# Editing a minibinder against a tetratricopeptide repeat protein

The site on this tetratricopeptide repeat protein posed a problem of mixed chemistry. Its helices and adjoining loops offered methionine, isoleucine and phenylalanine side chains for a binder to cover, but lysines, arginines and an aspartate lay close by. A binder had to bury the oily surface while leaving the charged groups in water or giving them suitable partners.

The target sequence was: MDKSLDTRIGQILAQQLPPQASAKALNELGKQYQEQQDLDAAIACWEQSMACYGKPGFAQAQLMKAYNARRRQCSEAGDGKGLEQYSEKIDALMQQSKDAIRYGF

The starting design, a helical minibinder of 78 residues, was: SSEEDTENMLEALIDFVRDQAKNVSEGVESKLEELKELYRELLKKEREFTPKQRRLLAELRRAIRELRRRIEEAKAAA

Modelled complex:
């Protein structure tokens, strides 16, 4: 039985866990989608995880890999809009990581 | 754990840098500068790192140097 991605994310958020615990649950959900080779769903889970708890960690690492893979796919396909979008996501992720290192360590 | 999170971040950065070095593309110089800044921030905290984290930081430095070399190589080929 497969529930929609939005429903599964919503169920985790509805538990009103501490930010770090919500992020951990979303990291695990993203791993399940990754194992099913559904990278879009995995990214959505890890993006929500970063929104809950934005310090460097598992989600940041996985998003960096996933965004770079999507950027390469867009480049190979000649998809200039996609290339720009994923390049911007990588830039934002790197900026967020620098801020976390400076102020969160 | 905080130690494991730091290791995960370092490993992801190393993987990203190595992937960029495999196929140097437009905009990579901007990303190189951001990576160098990240490396410098991490280096400021090196005294607090475990031996494994220090080894990963050294690996990141080497990966960044290799990316720079590949960018120069790509410029020379153009």
């Amino acid at each position: 039985m497969d529930k929609s991605l939005d429903t599964r994310i919503g169920q985790i958020l509805a538990q009103q866990l501490p930010p770090q615990a919500s992020a951990k649950a979303l990291n695990e959900l993203g791993k399940q989608y990754q194992e099913q080779q559904d990278l879009d769903a995995a990214i959505a889970c890890w993006e929500q995880s970063m929104a809950c708890y934005g310090k460097p960690g598992f989600a940041q690492a996985q998003l960096m890999k996933a965004y770079n893979a999507r950027r390469r796919q867009c480049s190979e396909a000649g998809d200039g809009k996609g290339l720009e979008q994923y390049s911007e996501k990588i830039d934002a992720l790197m900026q967020q990581s620098k801020d976390a290192i400076r102020y969160g360590f | 754990s905080s130690e494991e999170d730091t290791e995960n971040m370092l490993e992801a950065l190393i993987d990203f840098v190595r992937d960029q070095a495999k196929n140097v593309s437009e905009g990579v110089e901007s990303k190189l500068e951001e990576l160098k800044e990240l490396y410098r921030e991490l280096l400021k905290k090196e005294r607090e790192f475990t031996p494994k984290q220090r080894r990963l930081l050294a690996e990141l430095r080497r990966a960044i140097r290799e990316l720079r070399r590949r960018i120069e190589e790509a410029k020379a080929a153009a």

None of these binders was made or assayed, so every structure and outcome is a computed prediction.

In the starting model, the binder's first helix laid Phe16 against target Met64, Asn68 and Ile90. Its second helix set Leu35, Leu38 and Leu42 along the target surface from Met94 to Ile101, with salt bridges alongside. Each variant was built from the best design so far, called the incumbent, and compared with it.

## D5L

With D5L, the design ranked about level with the start, which remained the incumbent. Binder Asp5, early in the first helix, had rested against target Gly57, whereas leucine only grazed target Pro56 and Gly57. A hydrophobic side chain generally pays off when it is buried, and this one probably covered too little surface to matter.

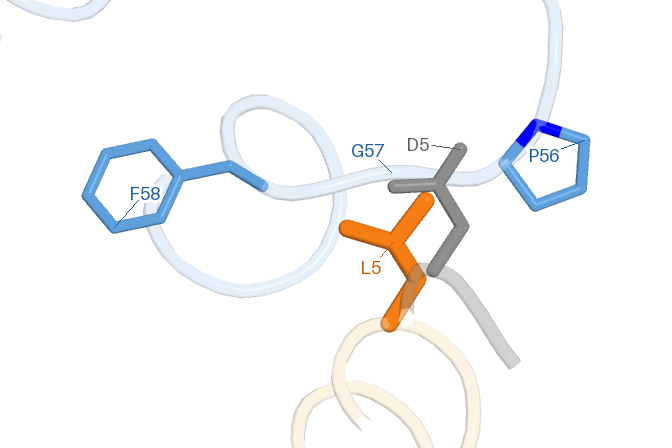
D5L is shown near target Pro56, Gly57 and Phe58, with the old side chain in gray, the new one in orange and target residues in blue. In every panel, a dashed line is a polar contact in that particular model; the discussion ignores those that don't recur across predictions.

## L38E

The L38E edit was predicted to weaken binding and was dropped. In the second helix, binder Leu38 had lain against target Met94, Ser97 and Lys98. Glutamate touched target Lys98 and Ile101 instead, and neighboring binder Glu37 lost its salt bridge to that lysine. The likely cost was drawing a carboxylate out of water into a place suited to a hydrocarbon.

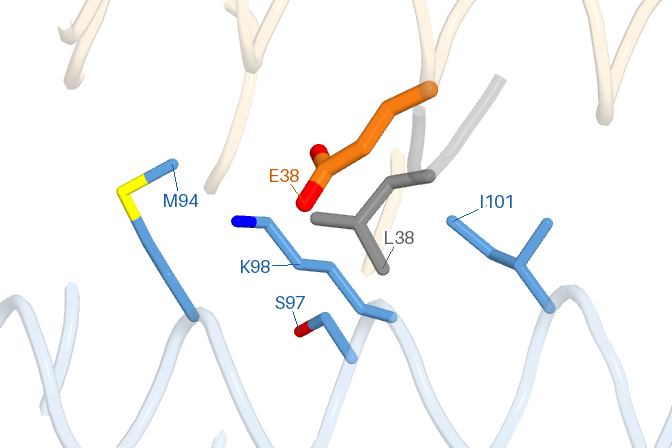
L38E is shown with target Met94, Ser97, Lys98 and Ile101.

## S25N

S25N made no appreciable difference to the ranking, so serine stayed. From a binder loop, Ser25 had formed a hydrogen bond with target Arg71, while asparagine found no lasting partner on the target. That bond seemed to be worth little, as is common where water can take over.

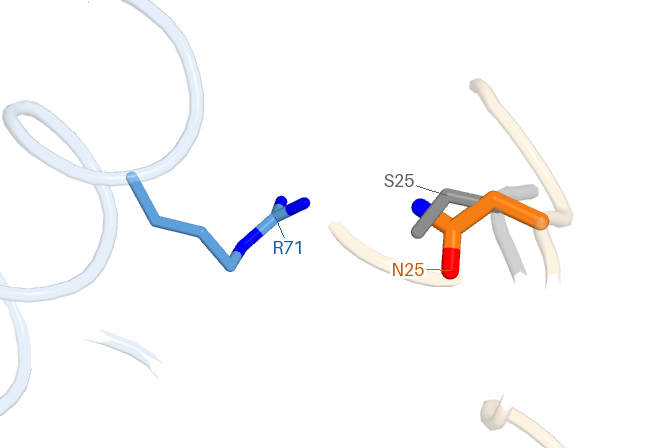
S25N is shown beside target Arg71.

## E34Q

The E34Q variant ranked far higher and became the incumbent. Binder Glu34, in the second helix, had leaned on target Met94 and paired with target Lys98. Glutamine gave up the salt bridge but kept the methionine contact, and it settled against target Asp91 with a hydrogen bond to that residue's backbone. Binder Phe16 also reached target Met94.

Glutamine is about the size of glutamate, but it is neutral and can donate hydrogen bonds. Either the new bond or relief from repulsion by target Asp91 could therefore have explained the gain.

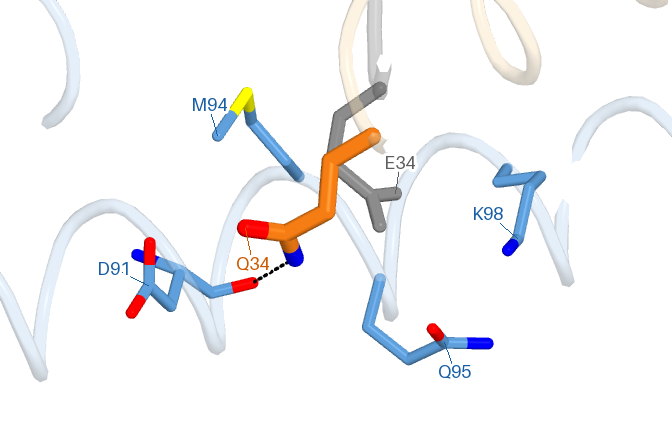
E34Q is shown with target Asp91, Met94, Gln95 and Lys98.

## Q20D

Q20D was predicted to destabilize the complex and was not kept. Binder Gln20, in the first helix, had only brushed target Arg71, and aspartate formed a salt bridge with it. Elsewhere, binder Met9 gained contact with target Ile101, binder Glu41 lost it, and binder Gln34 lost its bond to the target backbone. The new ion pair may not have repaid the cost of partly dehydrating its charges.

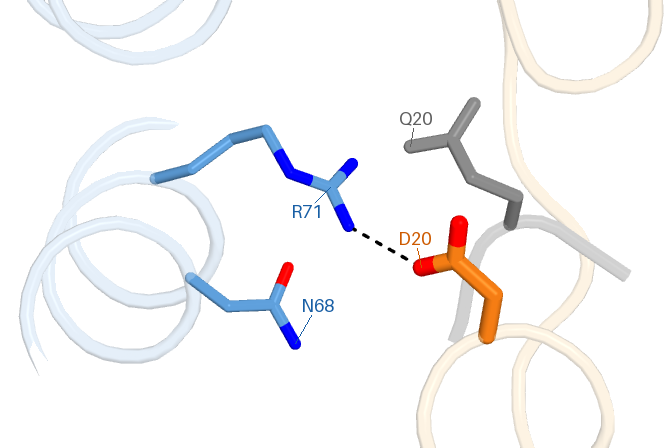
Q20D is shown with target Asn68 and Arg71.

## Q34K

Predicted binding was essentially unchanged by Q34K, and the incumbent kept glutamine. Binder Lys34 still lay against target Asp91 and Met94, though without the backbone hydrogen bond. This helped to interpret E34Q: since a neutral and a positive side chain did about equally well, removing the negative charge probably mattered more than making that particular bond.

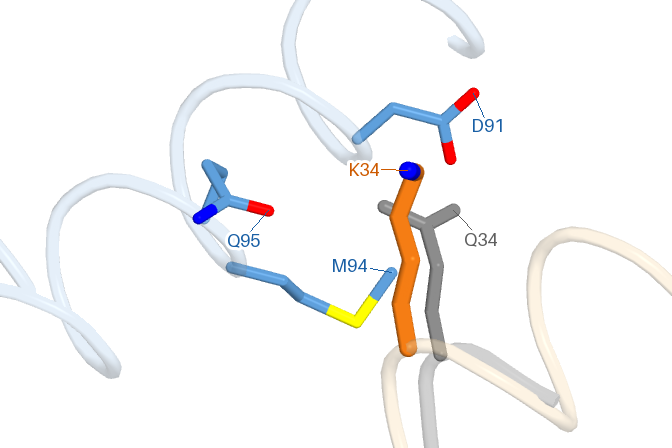
Q34K is shown with target Asp91, Met94 and Gln95.

## D15S/K31L

Together, D15S/K31L ranked lower, and both edits were discarded. Binder position 15 had no persistent target contact as either aspartate or serine. Binder Lys31, in the second helix, had bonded to the backbone of target Ser87 and paired with target Asp91, whereas leucine merely skimmed target Ile90 and Met94. Trading those polar interactions for scant packing was a plausible cause, although neither edit was tried alone.

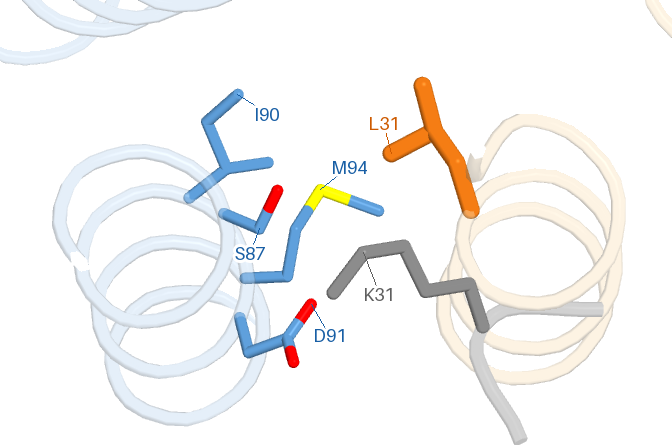
K31L is shown with target Ser87, Ile90, Asp91 and Met94.

## A12D

A12D was predicted to weaken binding greatly, and the incumbent stood. In the first helix, binder Ala12 had nestled against target Met64 and Lys65. Aspartate touched target Ala61 and formed a salt bridge with Lys65, while binder Gln34 lost its hydrogen bond to the target. The helices probably approached too closely here to accommodate a larger, strongly hydrated group, even with an opposite charge nearby.

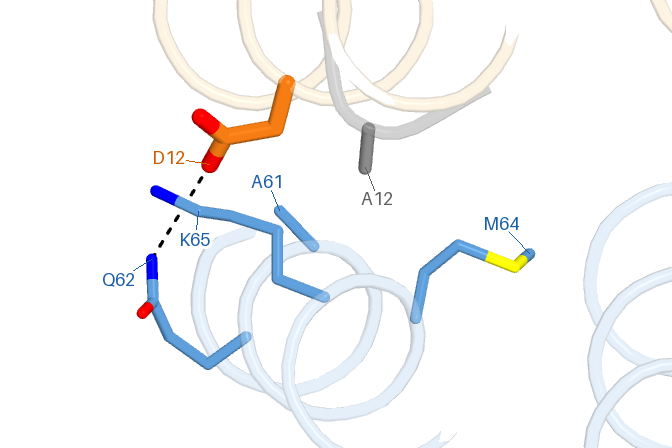
A12D is shown with target Ala61, Gln62, Met64 and Lys65.

## L38W

The L38W variant ranked far below the incumbent and was set aside. Tryptophan retained the leucine's contacts with target Ser97 and Lys98 and added Met94. However, binder Gln34 lost both its hydrogen bond to target Asp91 and its contact with Met94, and binder Glu41 parted from target Ile101. The bulky ring appeared to make room for itself at its neighbors' expense.

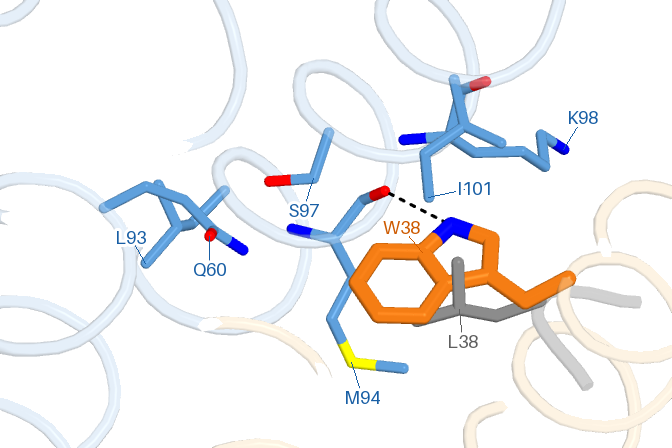
L38W is shown with target Gln60, Leu93, Met94, Ser97, Lys98 and Ile101.

## A12S/F16W

A12S/F16W was predicted to destabilize the complex severely, so neither edit was retained. Binder Ser12 touched target Ala61 and Met64, where alanine had touched Met64 and Lys65. Binder Trp16 kept the phenylalanine's contacts with target Asn68, Ile90 and Met94 and added Met64. These contacts did not explain so large a loss. Crowding was possible, since both side chains grew, but their effects could not be separated.

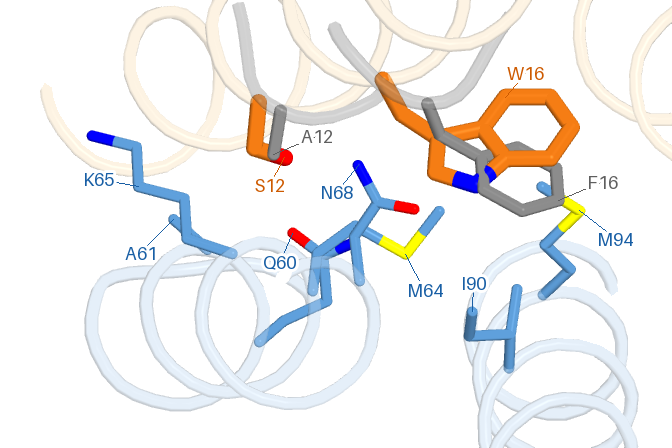
A12S/F16W is shown with target Gln60, Ala61, Met64, Lys65, Asn68, Ile90 and Met94.

## L13Y/V17T

L13Y/V17T was predicted to strengthen binding, and both first-helix edits joined E34Q in the incumbent. Binder Leu13 had hardly reached target Met64. Tyrosine lay against target Met64, Met94 and Ser97 and formed hydrogen bonds with Gln60 and Ser97. Binder position 17 had no lasting target contact before or after, and binder Gln34 lost its bond to the target backbone.

A ring tipped with a hydroxyl seemed well matched to methionines bordered by polar groups. That made tyrosine the more obvious explanation, but no variant isolated it from V17T.

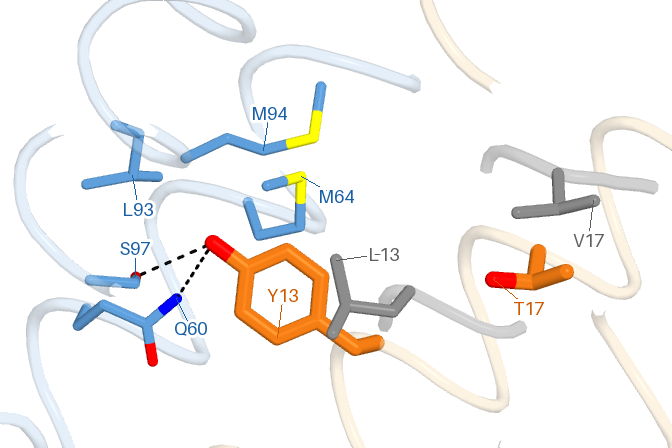
L13Y/V17T is shown with target Gln60, Met64, Leu93, Met94 and Ser97.

## T6I

The ranking hardly moved with T6I, which was not adopted. Binder Thr6, early in the first helix, had made no consistent target contact, and isoleucine reached target Phe105. Binder Leu38 also met target Ile101, but hydrogen bonds from binder Tyr13 to target Gln60 and from binder Gln20 to target Asn68 disappeared. The gains and losses may have offset each other.

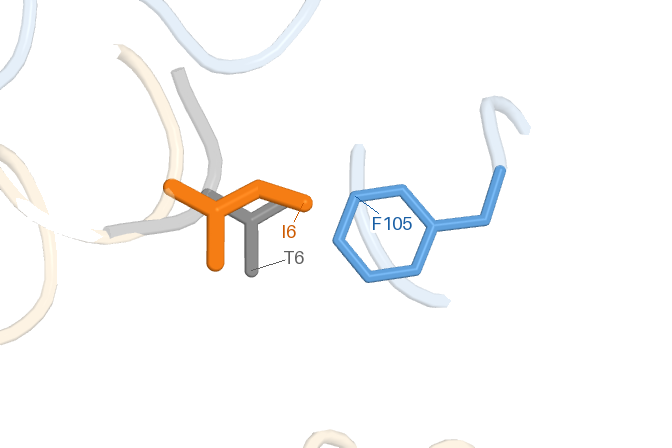
T6I is shown beside target Phe105.

## K45R

K45R left the predicted stability of the complex about the same, and lysine remained. Late in the second helix, binder Lys45 had rested on target Ile101. Arginine lay against target Phe105 and bonded to the backbones of both residues, while binder Gln20 lost its bond to target Asn68. Competition from water at the interface edge may have limited the value of the new bonds.

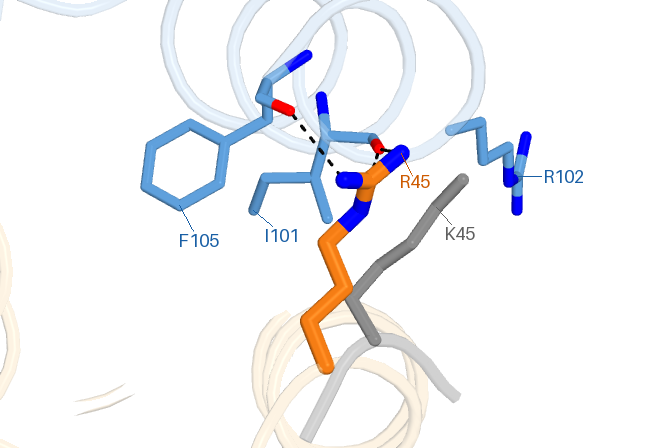
K45R is shown with target Ile101, Arg102 and Phe105.

## D19Y

The design ranked lower with D19Y, so aspartate stayed. From the first helix, binder Asp19 had formed a hydrogen bond with target Asn68 and a salt bridge with target Arg72. Tyrosine touched the same residues but preserved neither interaction. This polar patch apparently favored a complementary charge over an aromatic cover.

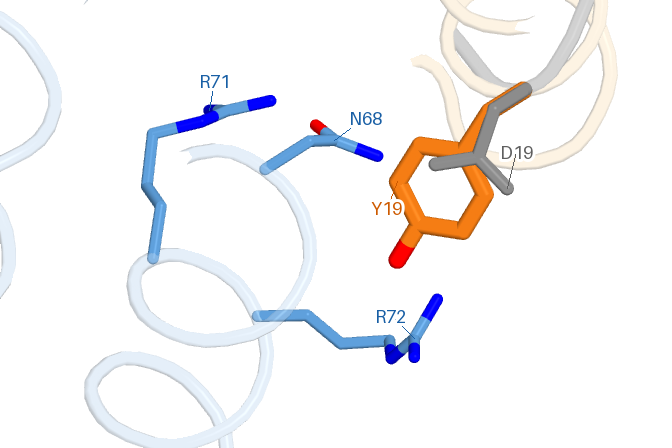
D19Y is shown with target Asn68, Arg71 and Arg72.

## D5Y/L35F

For D5Y/L35F, the prediction was much weaker binding, and the pair was rejected. Binder Tyr5 extended the aspartate's contact with target Gly57 to Pro56 and Phe105. In the second helix, binder Phe35 touched target Met94, as leucine had. Meanwhile, binder Tyr13 lost its bond to target Gln60 and its contact with Met94, and binder Ala12 left target Ala61. Either new ring, or both, might have disturbed the fit around the binder's Tyr13.

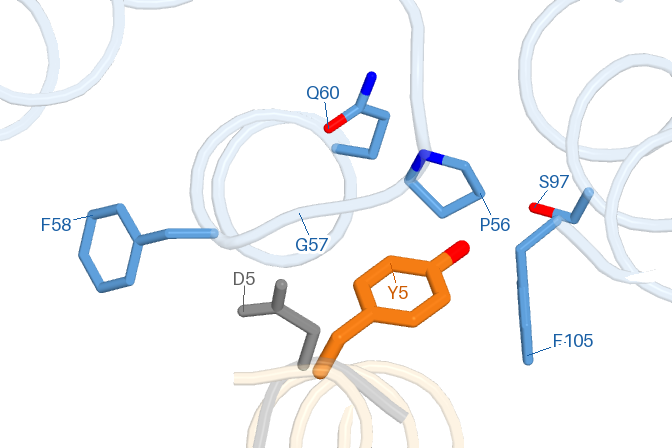
D5Y is shown with target Pro56, Gly57, Phe58, Gln60, Ser97 and Phe105.

## A12Y

A12Y ranked below the incumbent and went no further. Despite its size, binder Tyr12 rested only on target Ala61, just as alanine had. Binder Met9 gained contact with target Phe105, but binder Tyr13 lost its hydrogen bond to target Gln60. The result was consistent with limited room at binder position 12, although tyrosine's predicted cost was smaller than aspartate's had been in an earlier incumbent.

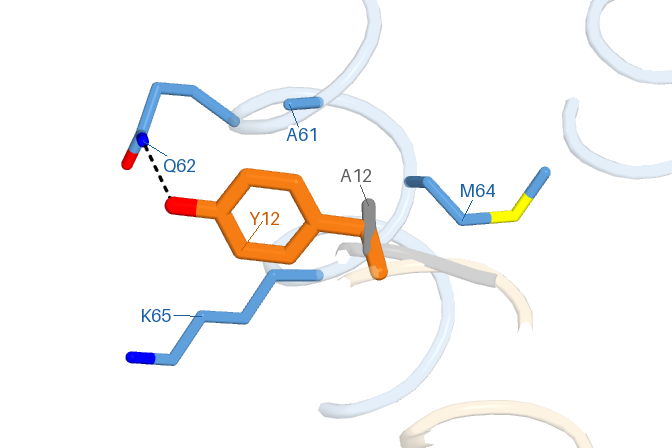
A12Y is shown with target Ala61, Gln62, Met64 and Lys65.

## A12G

A12G was predicted to stabilize the complex and was carried into the incumbent. Without alanine's methyl group, binder Gly12 made only glancing contact with target Ala61. The gains appeared earlier in the same helix: binder Ser2 formed a hydrogen bond with target Lys55, binder Asn8 met target Phe58, and binder Met9 met target Phe105.

Glycine usually makes a helix less stable. Here it may have compensated by letting the helix settle closer to the target, an interpretation that agreed with the lower rank of every variant carrying a residue larger than alanine at this position.

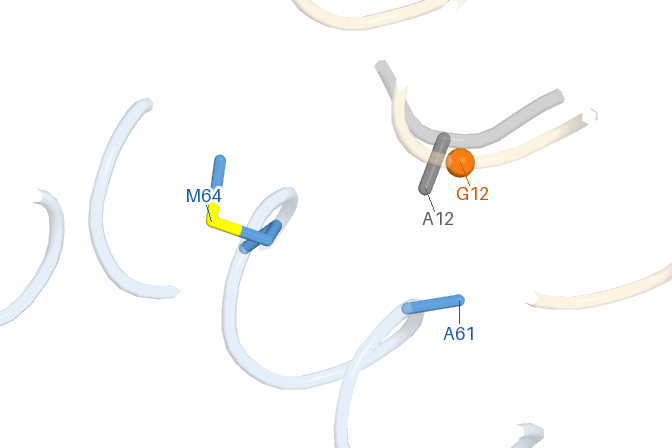
A12G is shown with target Ala61 and Met64.

## Q20N

The Q20N variant ranked about even with the incumbent and did not replace it. Binder Asn20 kept the glutamine's hydrogen bond to target Asn68 and added another to target Arg71, which also bonded to binder Ser25 and the backbone of binder Glu26. In exchange, binder Asp19 lost its bond to target Asn68 and its salt bridge to Arg72, and binder Met9 left target Phe105. The polar network seemed to rearrange without net benefit.

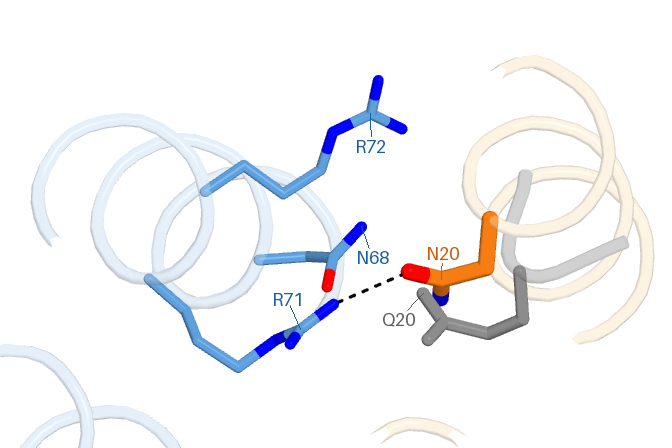
Q20N is shown with target Asn68, Arg71 and Arg72.

## The resulting design

The best design overall carried A12G/L13Y/V17T/E34Q. It ranked far higher than the start, and its interface was predicted with confidence.

Its sequence was: SSEEDTENMLEGYIDFTRDQAKNVSEGVESKLEQLKELYRELLKKEREFTPKQRRLLAELRRAIRELRRRIEEAKAAA

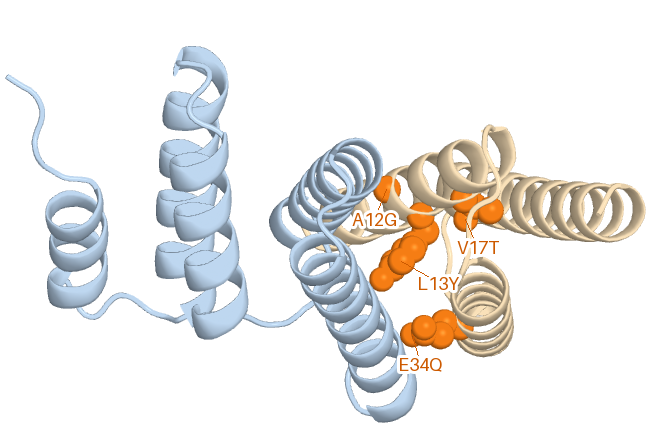
The whole final complex is shown with the target in pale blue, the binder in pale orange and the side chains that differ from the start as orange spheres.

## What this target wanted from a binder

On the binder's first helix, the predictions favored glycine at position 12, opposite target Ala61. Beside it, binder Tyr13, introduced together with Thr17, supplied a ring for target Met64 and Met94 and a hydroxyl for target Gln60 and Ser97. Binder Met9 and Phe16 extended the hydrophobic surface on either side. Further along, the preference was for aspartate at binder position 19, facing target Arg72, and a neutral amide at position 20.

On the second helix, the predictions favored leucine at binder position 38, flanked by Leu35 and Leu42, and glutamine or lysine over glutamate at position 34, near target Asp91. Binder Lys31 paired with that aspartate, while binder Glu37 and Glu41, which were never varied, met the target's basic patch at Lys98 and Arg102.

The changes to avoid, according to the predictions, were acidic residues at binder positions 12, 20, 34 and 38 and large rings at positions 12, 19 and 38. Variants with binder Trp16, Leu31, Tyr5 or Phe35 also ranked lower, though each carried a second edit. An added contact or salt bridge was often insufficient, and the predictions favored side chains whose size and charge let the surrounding interface fit as well.